Shaping a two-helix minibinder against a YdhG-like domain-containing protein

The surface this binder covers on its target, a YdhG-like domain-containing protein, is a patch of strands and surrounding loops. It mixes aromatic rings with hydroxyl groups, exposed backbone and positively charged side chains. The binder is a 64-residue miniprotein that lays two helices across it.

Target sequence: MPTSRNNANKNAGSEPKLLSGGNPQIPKGEGDGPVQAYIAAMPEWKRSLGERLDSLIVRTVPDVHKAVKWNQPFYGHDGEGWFLSFRCYTKYVQVQFFRGTSLDPVPPKASKHAEVRYVDICEDDDLDEGRLRSWIEQASNLPGEKM

Starting binder sequence: SIRQEMKDVREDIEDLEADKELQMKDLRAEGSKEGARIFIFRQRSMMGELKKAYAELAARLAAQ

In silico complex, binder last:
């Protein structure tokens, strides 16, 4: 019986675990490294979206501080709290603006938290990067949520 | 289809419940009362949104 079909051994190393909806399980950590590990583990179309979101955030807020918390990328300012996070769901990536009700225009999806608003991005959506950049810029200038 | 959308939302609900169990274990091990409180509030908020979405889809399915 053949024991291998492939000259390049597939390591049994730890690939990040995905929930069934595709959310990567990345150990919490500060800095770009954990966030890049999360994005690299995002499945299918969501990975390129995560790369676009991260790039847009960095272009808009060059000194942005990053972390992975709660199996999600968080973006904020060192010592000043967080203004944005995102996570994978089965059919969309959800962007969360922690002071979303103070943004103009107010992002469309409400939450039970008085100030948090969401933007759900599906595979076939035309991404309005101008609107997203404007929201990111505004959010970055508001008081962040400390955790 | 509405049925497929309902299946997708149910899957997200199950994922959030699994994620909650893992994160609460970590937060408890850290002894972080404030972190746990913020996490639970956010998790409950998101779970409520998914359950509302499921109920709305179910109502749309029944109206077909």
């Amino acid at each position: 019986m053949p024991t291998s079909r492939n000259n390049a051994n597939k390591n049994a190393g730890s690939e990040p675990k995905l929930l069934s909806g595709g959310n990567p399980q990345i150990p919490k950590g500060e800095g770009d490294g954990p966030v890049q590990a999360y994005i690299a583990a995002m499945p299918e179309w969501k990975r390129s979206l995560g790369e676009r979101l991260d790039s847009l955030i960095v272009r808009t807020v060059p000194d942005v501080h990053k972390a992975v918390k709660w199996n999600q990328p968080f973006y904020g300012h060192d010592g000043e709290g967080w203004f944005l996070s995102f996570r994978c769901y089965t059919k969309y990536v959800q962007v969360q603006f922690f002071r979303g009700t103070s943004l103009d225009p107010v992002p469309p999806k409400a939450s039970k938290h008085a100030e948090v608003r969401y933007v759900d991005i599906c595979e076939d959506d035309d991404l309005d990067e101008g609107r997203l950049r404007s929201w990111i810029e505004q959010a970055s200038n508001l008081p962040g949520e400390k955790m | 289809s509405i049925r497929q959308e309902m299946k997708d939302v149910r899957e997200d609900i199950e994922d959030l419940e699994a994620d909650k169990e893992l994160q609460m274990k970590d937060l408890r091990a850290e002894g972080s009362k404030e972190g746990a409180r913020i996490f639970i509030f956010r998790q409950r908020s998101m779970m409520g949104e998914l359950k509302k979405a499921y109920a709305e889809l179910a109502a749309r399915l029944a109206a077909q």

Structures and outcomes here are computed rather than measured, so every verdict on binding is a prediction from a modelled interface. Each variant is compared with the template, meaning the best design up to that point.

In the starting model, the binder's first helix runs past target residues Thr90, Tyr89, Ser20, Asn71 and Lys28. The second lies against the target's Met147, His113, Ser111 and Tyr118, and both helices touch target Trp70.

Q: What happens on mutating aspartate 8 to asparagine in the first helix?

A: The variant scores about level with the starting design, which remains the template. Both side chains rest against target Thr90 and Lys91, and Asn8 adds a hydrogen bond from its backbone to Thr90. The negative charge therefore seems dispensable here, despite the nearby lysine.

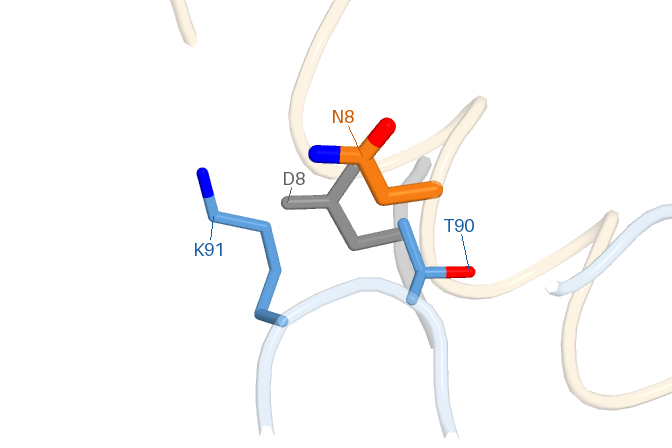
Aspartate 8 to asparagine, with the old side chain in gray, the new one in orange, and target Thr90 and Lys91 in blue. Here and below, any dashes link polar atoms that lie close in one sampled model; the discussion ignores those that don't recur across predictions.

Q: How does lysine 52 to glutamate, in the second helix, fare?

A: It is strongly favored by the calculation and becomes the template. Lys52 has no lasting contact with the target, whereas Glu52 lies against target Lys112 and forms a salt bridge with it. One turn away, binder Glu49 gains a hydrogen bond to target Ser111, although binder Glu11 loses one to target Ser20. The likely reason for the gain is that an attractive pair of charges replaces two positive groups that would repel each other.

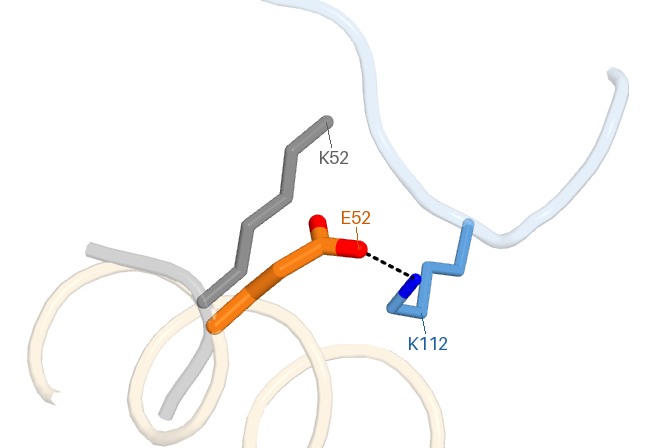
Lysine 52 to glutamate, shown with target Lys112.

Q: What is the effect of aspartate 19 to asparagine in the first helix?

A: This mutation is predicted to improve binding and is carried forward. In the template, Asp19 hydrogen bonds to target Gln25 and Asn71 and forms a salt bridge with target Arg87. Asn19 keeps only the Asn71 bond, but it also touches the target's Leu19 and bonds to the backbone of target Trp70. An amide can donate hydrogen bonds, which a charged carboxylate cannot, and this may suit a site lined with backbone. Contacts of binder Asp15 and Arg42 also change, so the effect may not be purely local.

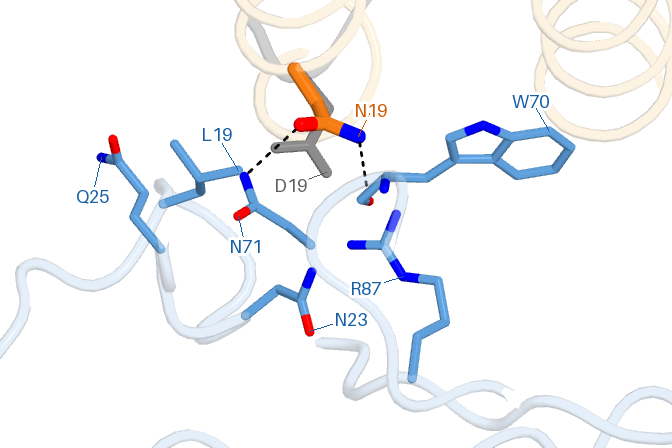
Aspartate 19 to asparagine among target Leu19, Gln25, Trp70, Asn71 and Arg87.

Q: What about glutamate 49 to alanine in the second helix?

A: The modelled interface deteriorates sharply, and Glu49 stays. The glutamate hydrogen bonds to target Ser111, Tyr118 and the backbone of Lys112 while nestling against each of them. Alanine only grazes Lys112. A methyl group has neither the reach nor the oxygen atoms to sustain that network, and a new bond from binder Ser45 to the backbone of target His113 apparently cannot compensate.

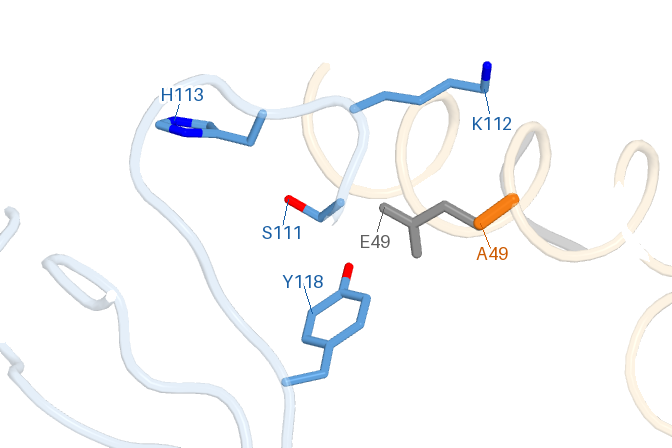
Glutamate 49 to alanine beside target Ser111, Lys112, His113 and Tyr118.

Q: How does isoleucine 38 to tryptophan, in the second helix, compare?

A: It scores below the template and is set aside. Ile38 sits against target Trp70 and Met147. Trp38 keeps both partners and also reaches target Glu145, while binder Arg42 gains a hydrogen bond to target Tyr118. These contacts do not explain the decline, though the large ring may fit less comfortably.

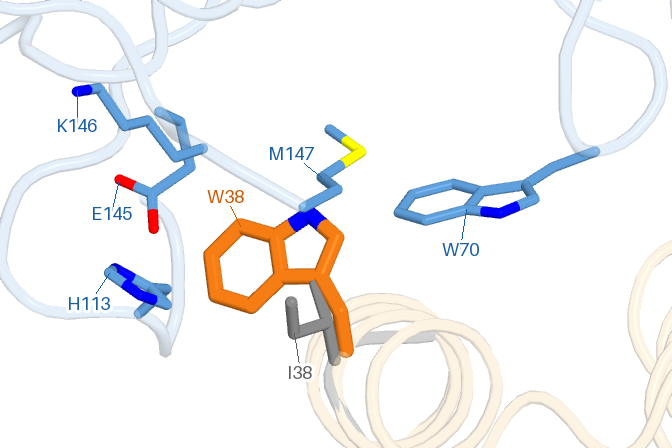
Isoleucine 38 to tryptophan near target Trp70, Glu145 and Met147.

Q: What follows from arginine 42 to threonine, one turn further along?

A: The calculation strongly disfavors it, so the template keeps Arg42. The long arginine stretches across target Trp70, Phe98 and His113, while threonine reaches only Trp70. Elsewhere, binder Glu49 loses its packing against target Ser111 and its bond to Tyr118, and binder Met46 replaces Leu50 against target Tyr89. A short, branched residue probably leaves a gap and alters how the second helix is seated.

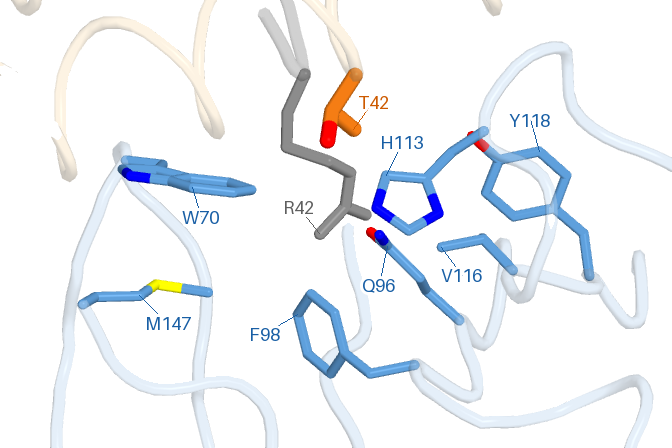
Arginine 42 to threonine, with target residues including Trp70, Phe98, His113 and Tyr118.

Q: What comes of combining glutamate 11 to lysine, leucine 27 to tyrosine and serine 45 to glycine?

A: The modelled interface improves, and all three mutations enter the template. In the first helix, Lys11 keeps the backbone hydrogen bond that Glu11 makes to target Ser20, and Tyr27 bonds to target Trp70 where leucine has no stable contact. In the second helix, position 45 only brushes target Lys112 and His113 either way, while the backbone of binder Arg42 gains a bond to His113. The tyrosine's length and hydroxyl make it a plausible contributor, but its share cannot be separated from the others.

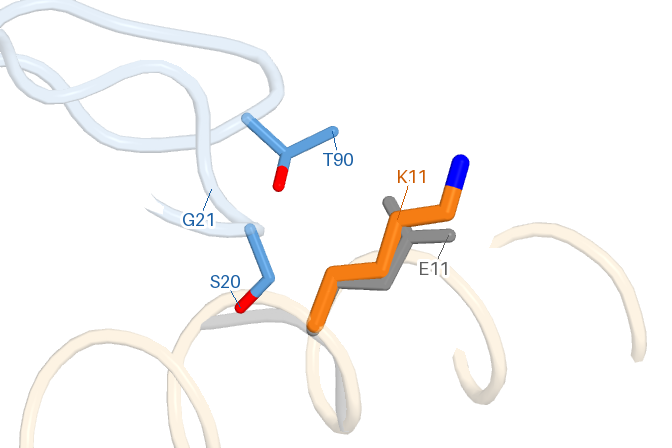
Glutamate 11 to lysine, shown with target Ser20, Gly21 and Thr90.

Q: How does aspartate 12 to phenylalanine, in the first helix, fare?

A: It is predicted to impair binding severely and is not kept. Asp12 fits against target Tyr89 and Thr90, hydrogen bonding to both the side chain and the backbone of Thr90. The variant cannot be placed reliably on the target, so its contacts are unknown. A phenyl ring cannot make those bonds and may also be too bulky.

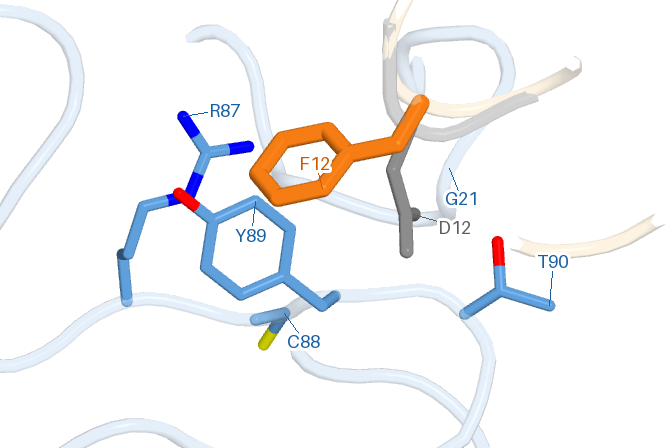
Aspartate 12 to phenylalanine, overlaid on the template's pose near target Arg87, Tyr89 and Thr90.

Q: What happens with aspartate 12 to tryptophan?

A: This variant scores far below the template, and Asp12 remains. Again the model gives no dependable arrangement of the complex. Tryptophan can donate a hydrogen bond but cannot stand in for a carboxylate as an acceptor. Both aromatic variants suggest that the site beside target Thr90 suits a compact acceptor.

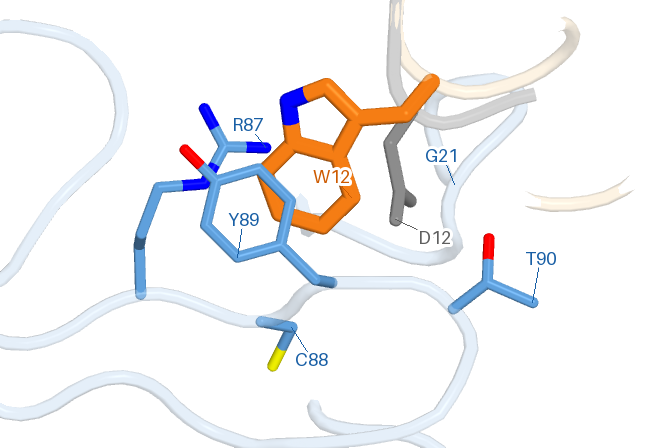
Aspartate 12 to tryptophan, superimposed on the template's pose beside target Gly21, Tyr89 and Thr90.

Q: What is the joint effect of leucine 16 to aspartate, arginine 42 to glutamine and leucine 50 to methionine?

A: The combination is computed to be highly unfavorable, and none of it is retained. Leu16 in the first helix and Leu50 in the second both lean on target Tyr89. Their replacements still do, and Asp16 adds a hydrogen bond to it and a salt bridge with target Arg87. However, the binder shifts, its Asp15 loses its own bridge to Arg87, and Gln42 touches target Val116 instead of Trp70 and His113. The two aspartates may compete for one partner, and losing Arg42 may again be costly, but this variant isolates neither effect.

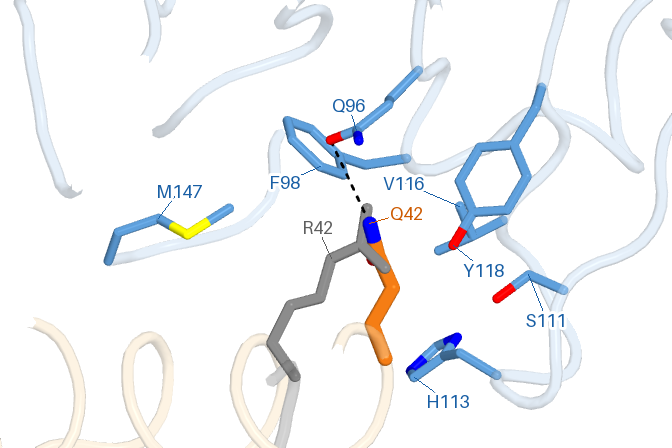
Arginine 42 to glutamine, with target residues including Phe98, His113 and Val116.

Q: What about phenylalanine 41 to serine in the second helix?

A: Predicted binding is essentially unchanged, and the template stands. The ring of Phe41 rests on target His113. Ser41 instead bonds to that histidine through its backbone, while binder Arg42 loses its equivalent bond. The aromatic contact appears to add little.

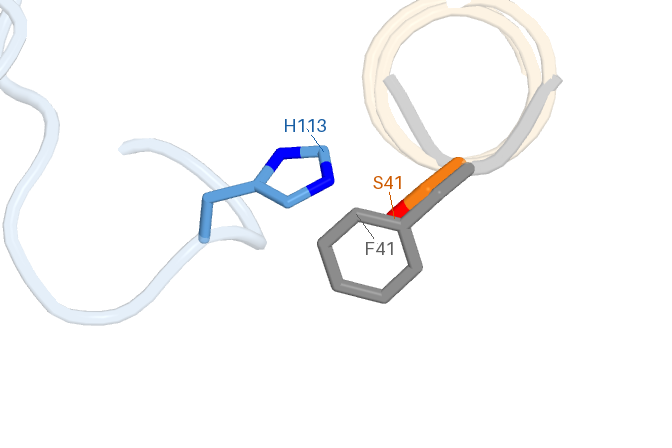
Phenylalanine 41 to serine beside target His113.

Q: How does isoleucine 40 to leucine, in the same helix, compare?

A: The calculation has no clear preference, so Ile40 stays. Neither residue makes a persistent contact with the target, and the two are alike in size and hydrophobicity, which presumably leaves the interface undisturbed.

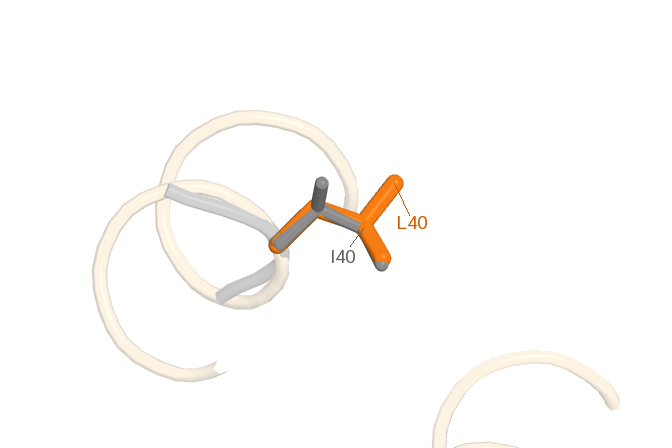
Isoleucine 40 to leucine, with no target residue near enough to be drawn.

Q: What follows from glycine 45 to glutamate in the second helix?

A: The variant scores about the same as the template and is not adopted. Gly45 scarcely reaches target Lys112 and His113, whereas Glu45 presses against both and hydrogen bonds to His113. Binder Phe41 and Arg42 lose their hold on that histidine, though Arg42 gains a bond to target Ser111. The gains and losses seem to cancel.

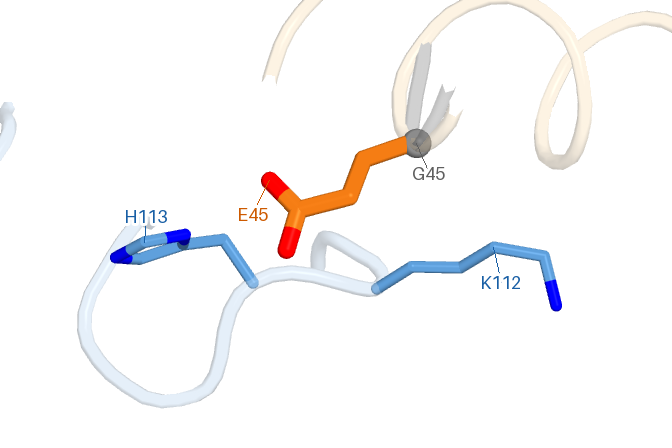
Glycine 45 to glutamate, shown with target Lys112 and His113.

Q: What is the effect of phenylalanine 41 to alanine?

A: It is computed to be roughly neutral, leaving the template as it is. Alanine gives up the ring's contact with target His113 and makes no lasting one in return. Together with the serine variant, this suggests that a large side chain can sit at an interface without contributing much to it.

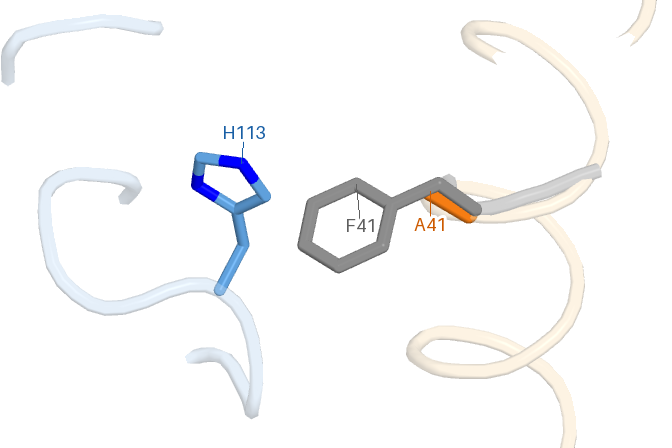
Phenylalanine 41 to alanine near target His113.

Q: What comes of combining aspartate 12 to threonine, asparagine 19 to arginine and leucine 50 to tyrosine?

A: The set is heavily disfavored by the calculation and is dropped. It replaces the side chains through which Asp12 bonds to target Thr90, Asn19 bonds to target Trp70 and Asn71, and Leu50 touches target Tyr89. The variant's placement is too uncertain for new contacts to be described. Losing Asp12 is a reasonable suspect given the other variants there, but the larger residues at 19 and 50 could also interfere.

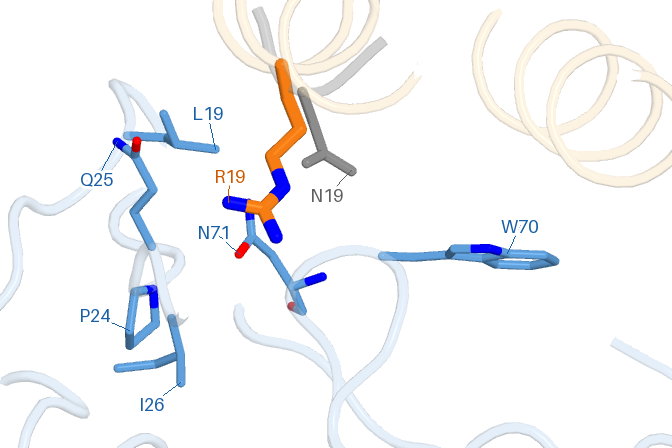
Asparagine 19 to arginine, overlaid on the template's pose among target Leu19, Gln25, Trp70 and Asn71.

Q: How does glycine 45 to tyrosine fare?

A: It scores on a par with the template, which keeps Gly45. Where glycine only skims target Lys112 and His113, tyrosine lies against target Gln96, His113 and Val116 and hydrogen bonds to Gln96. Binder Arg42 meanwhile loses its contacts with His113. As with glutamate, a larger residue here seems to gain contacts at a neighbor's expense.

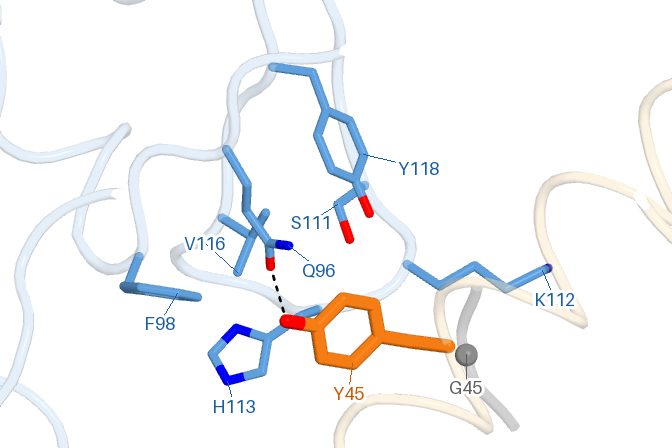
Glycine 45 to tyrosine, with target residues including Gln96, Lys112, His113 and Val116.

The best design overall scores far above the start. It carries glutamate 11 to lysine, aspartate 19 to asparagine, leucine 27 to tyrosine, serine 45 to glycine and lysine 52 to glutamate.

Final binder sequence: SIRQEMKDVRKDIEDLEANKELQMKDYRAEGSKEGARIFIFRQRGMMGELKEAYAELAARLAAQ

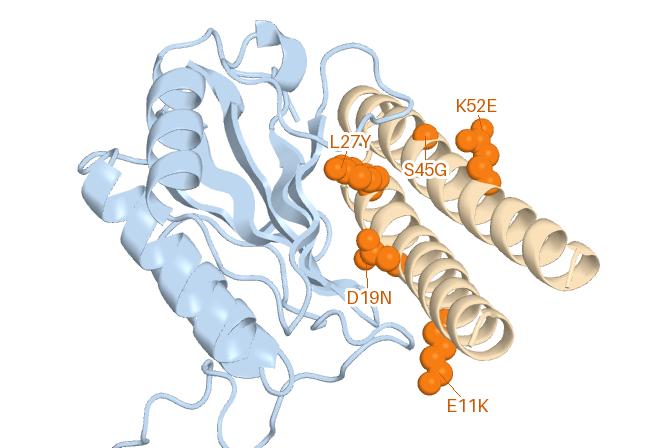
The whole final complex, with the target in pale blue, the binder in pale orange, and side chains that differ from the start as orange spheres.

Against this target, the predictions favor well-placed acidic side chains on both helices: a compact aspartate at binder position 12 for target Thr90, a glutamate at 49 for target Ser111, Lys112 and Tyr118, and a glutamate at 52 to pair with Lys112. They also favor a long arginine at 42 across the target's aromatic residues, a neutral amide over an acid at 19, and isoleucine over tryptophan at 38. Binder Lys11, Tyr27 and Gly45 are supported only as a group.

Binder positions 8, 40, 41 and 45 tolerate the replacements tested, and extra contacts at 45 bring no predicted gain. The calculations argue against aromatic bulk at 12, short side chains at 42 or 49, and a positive charge at 52 facing the target's lysine.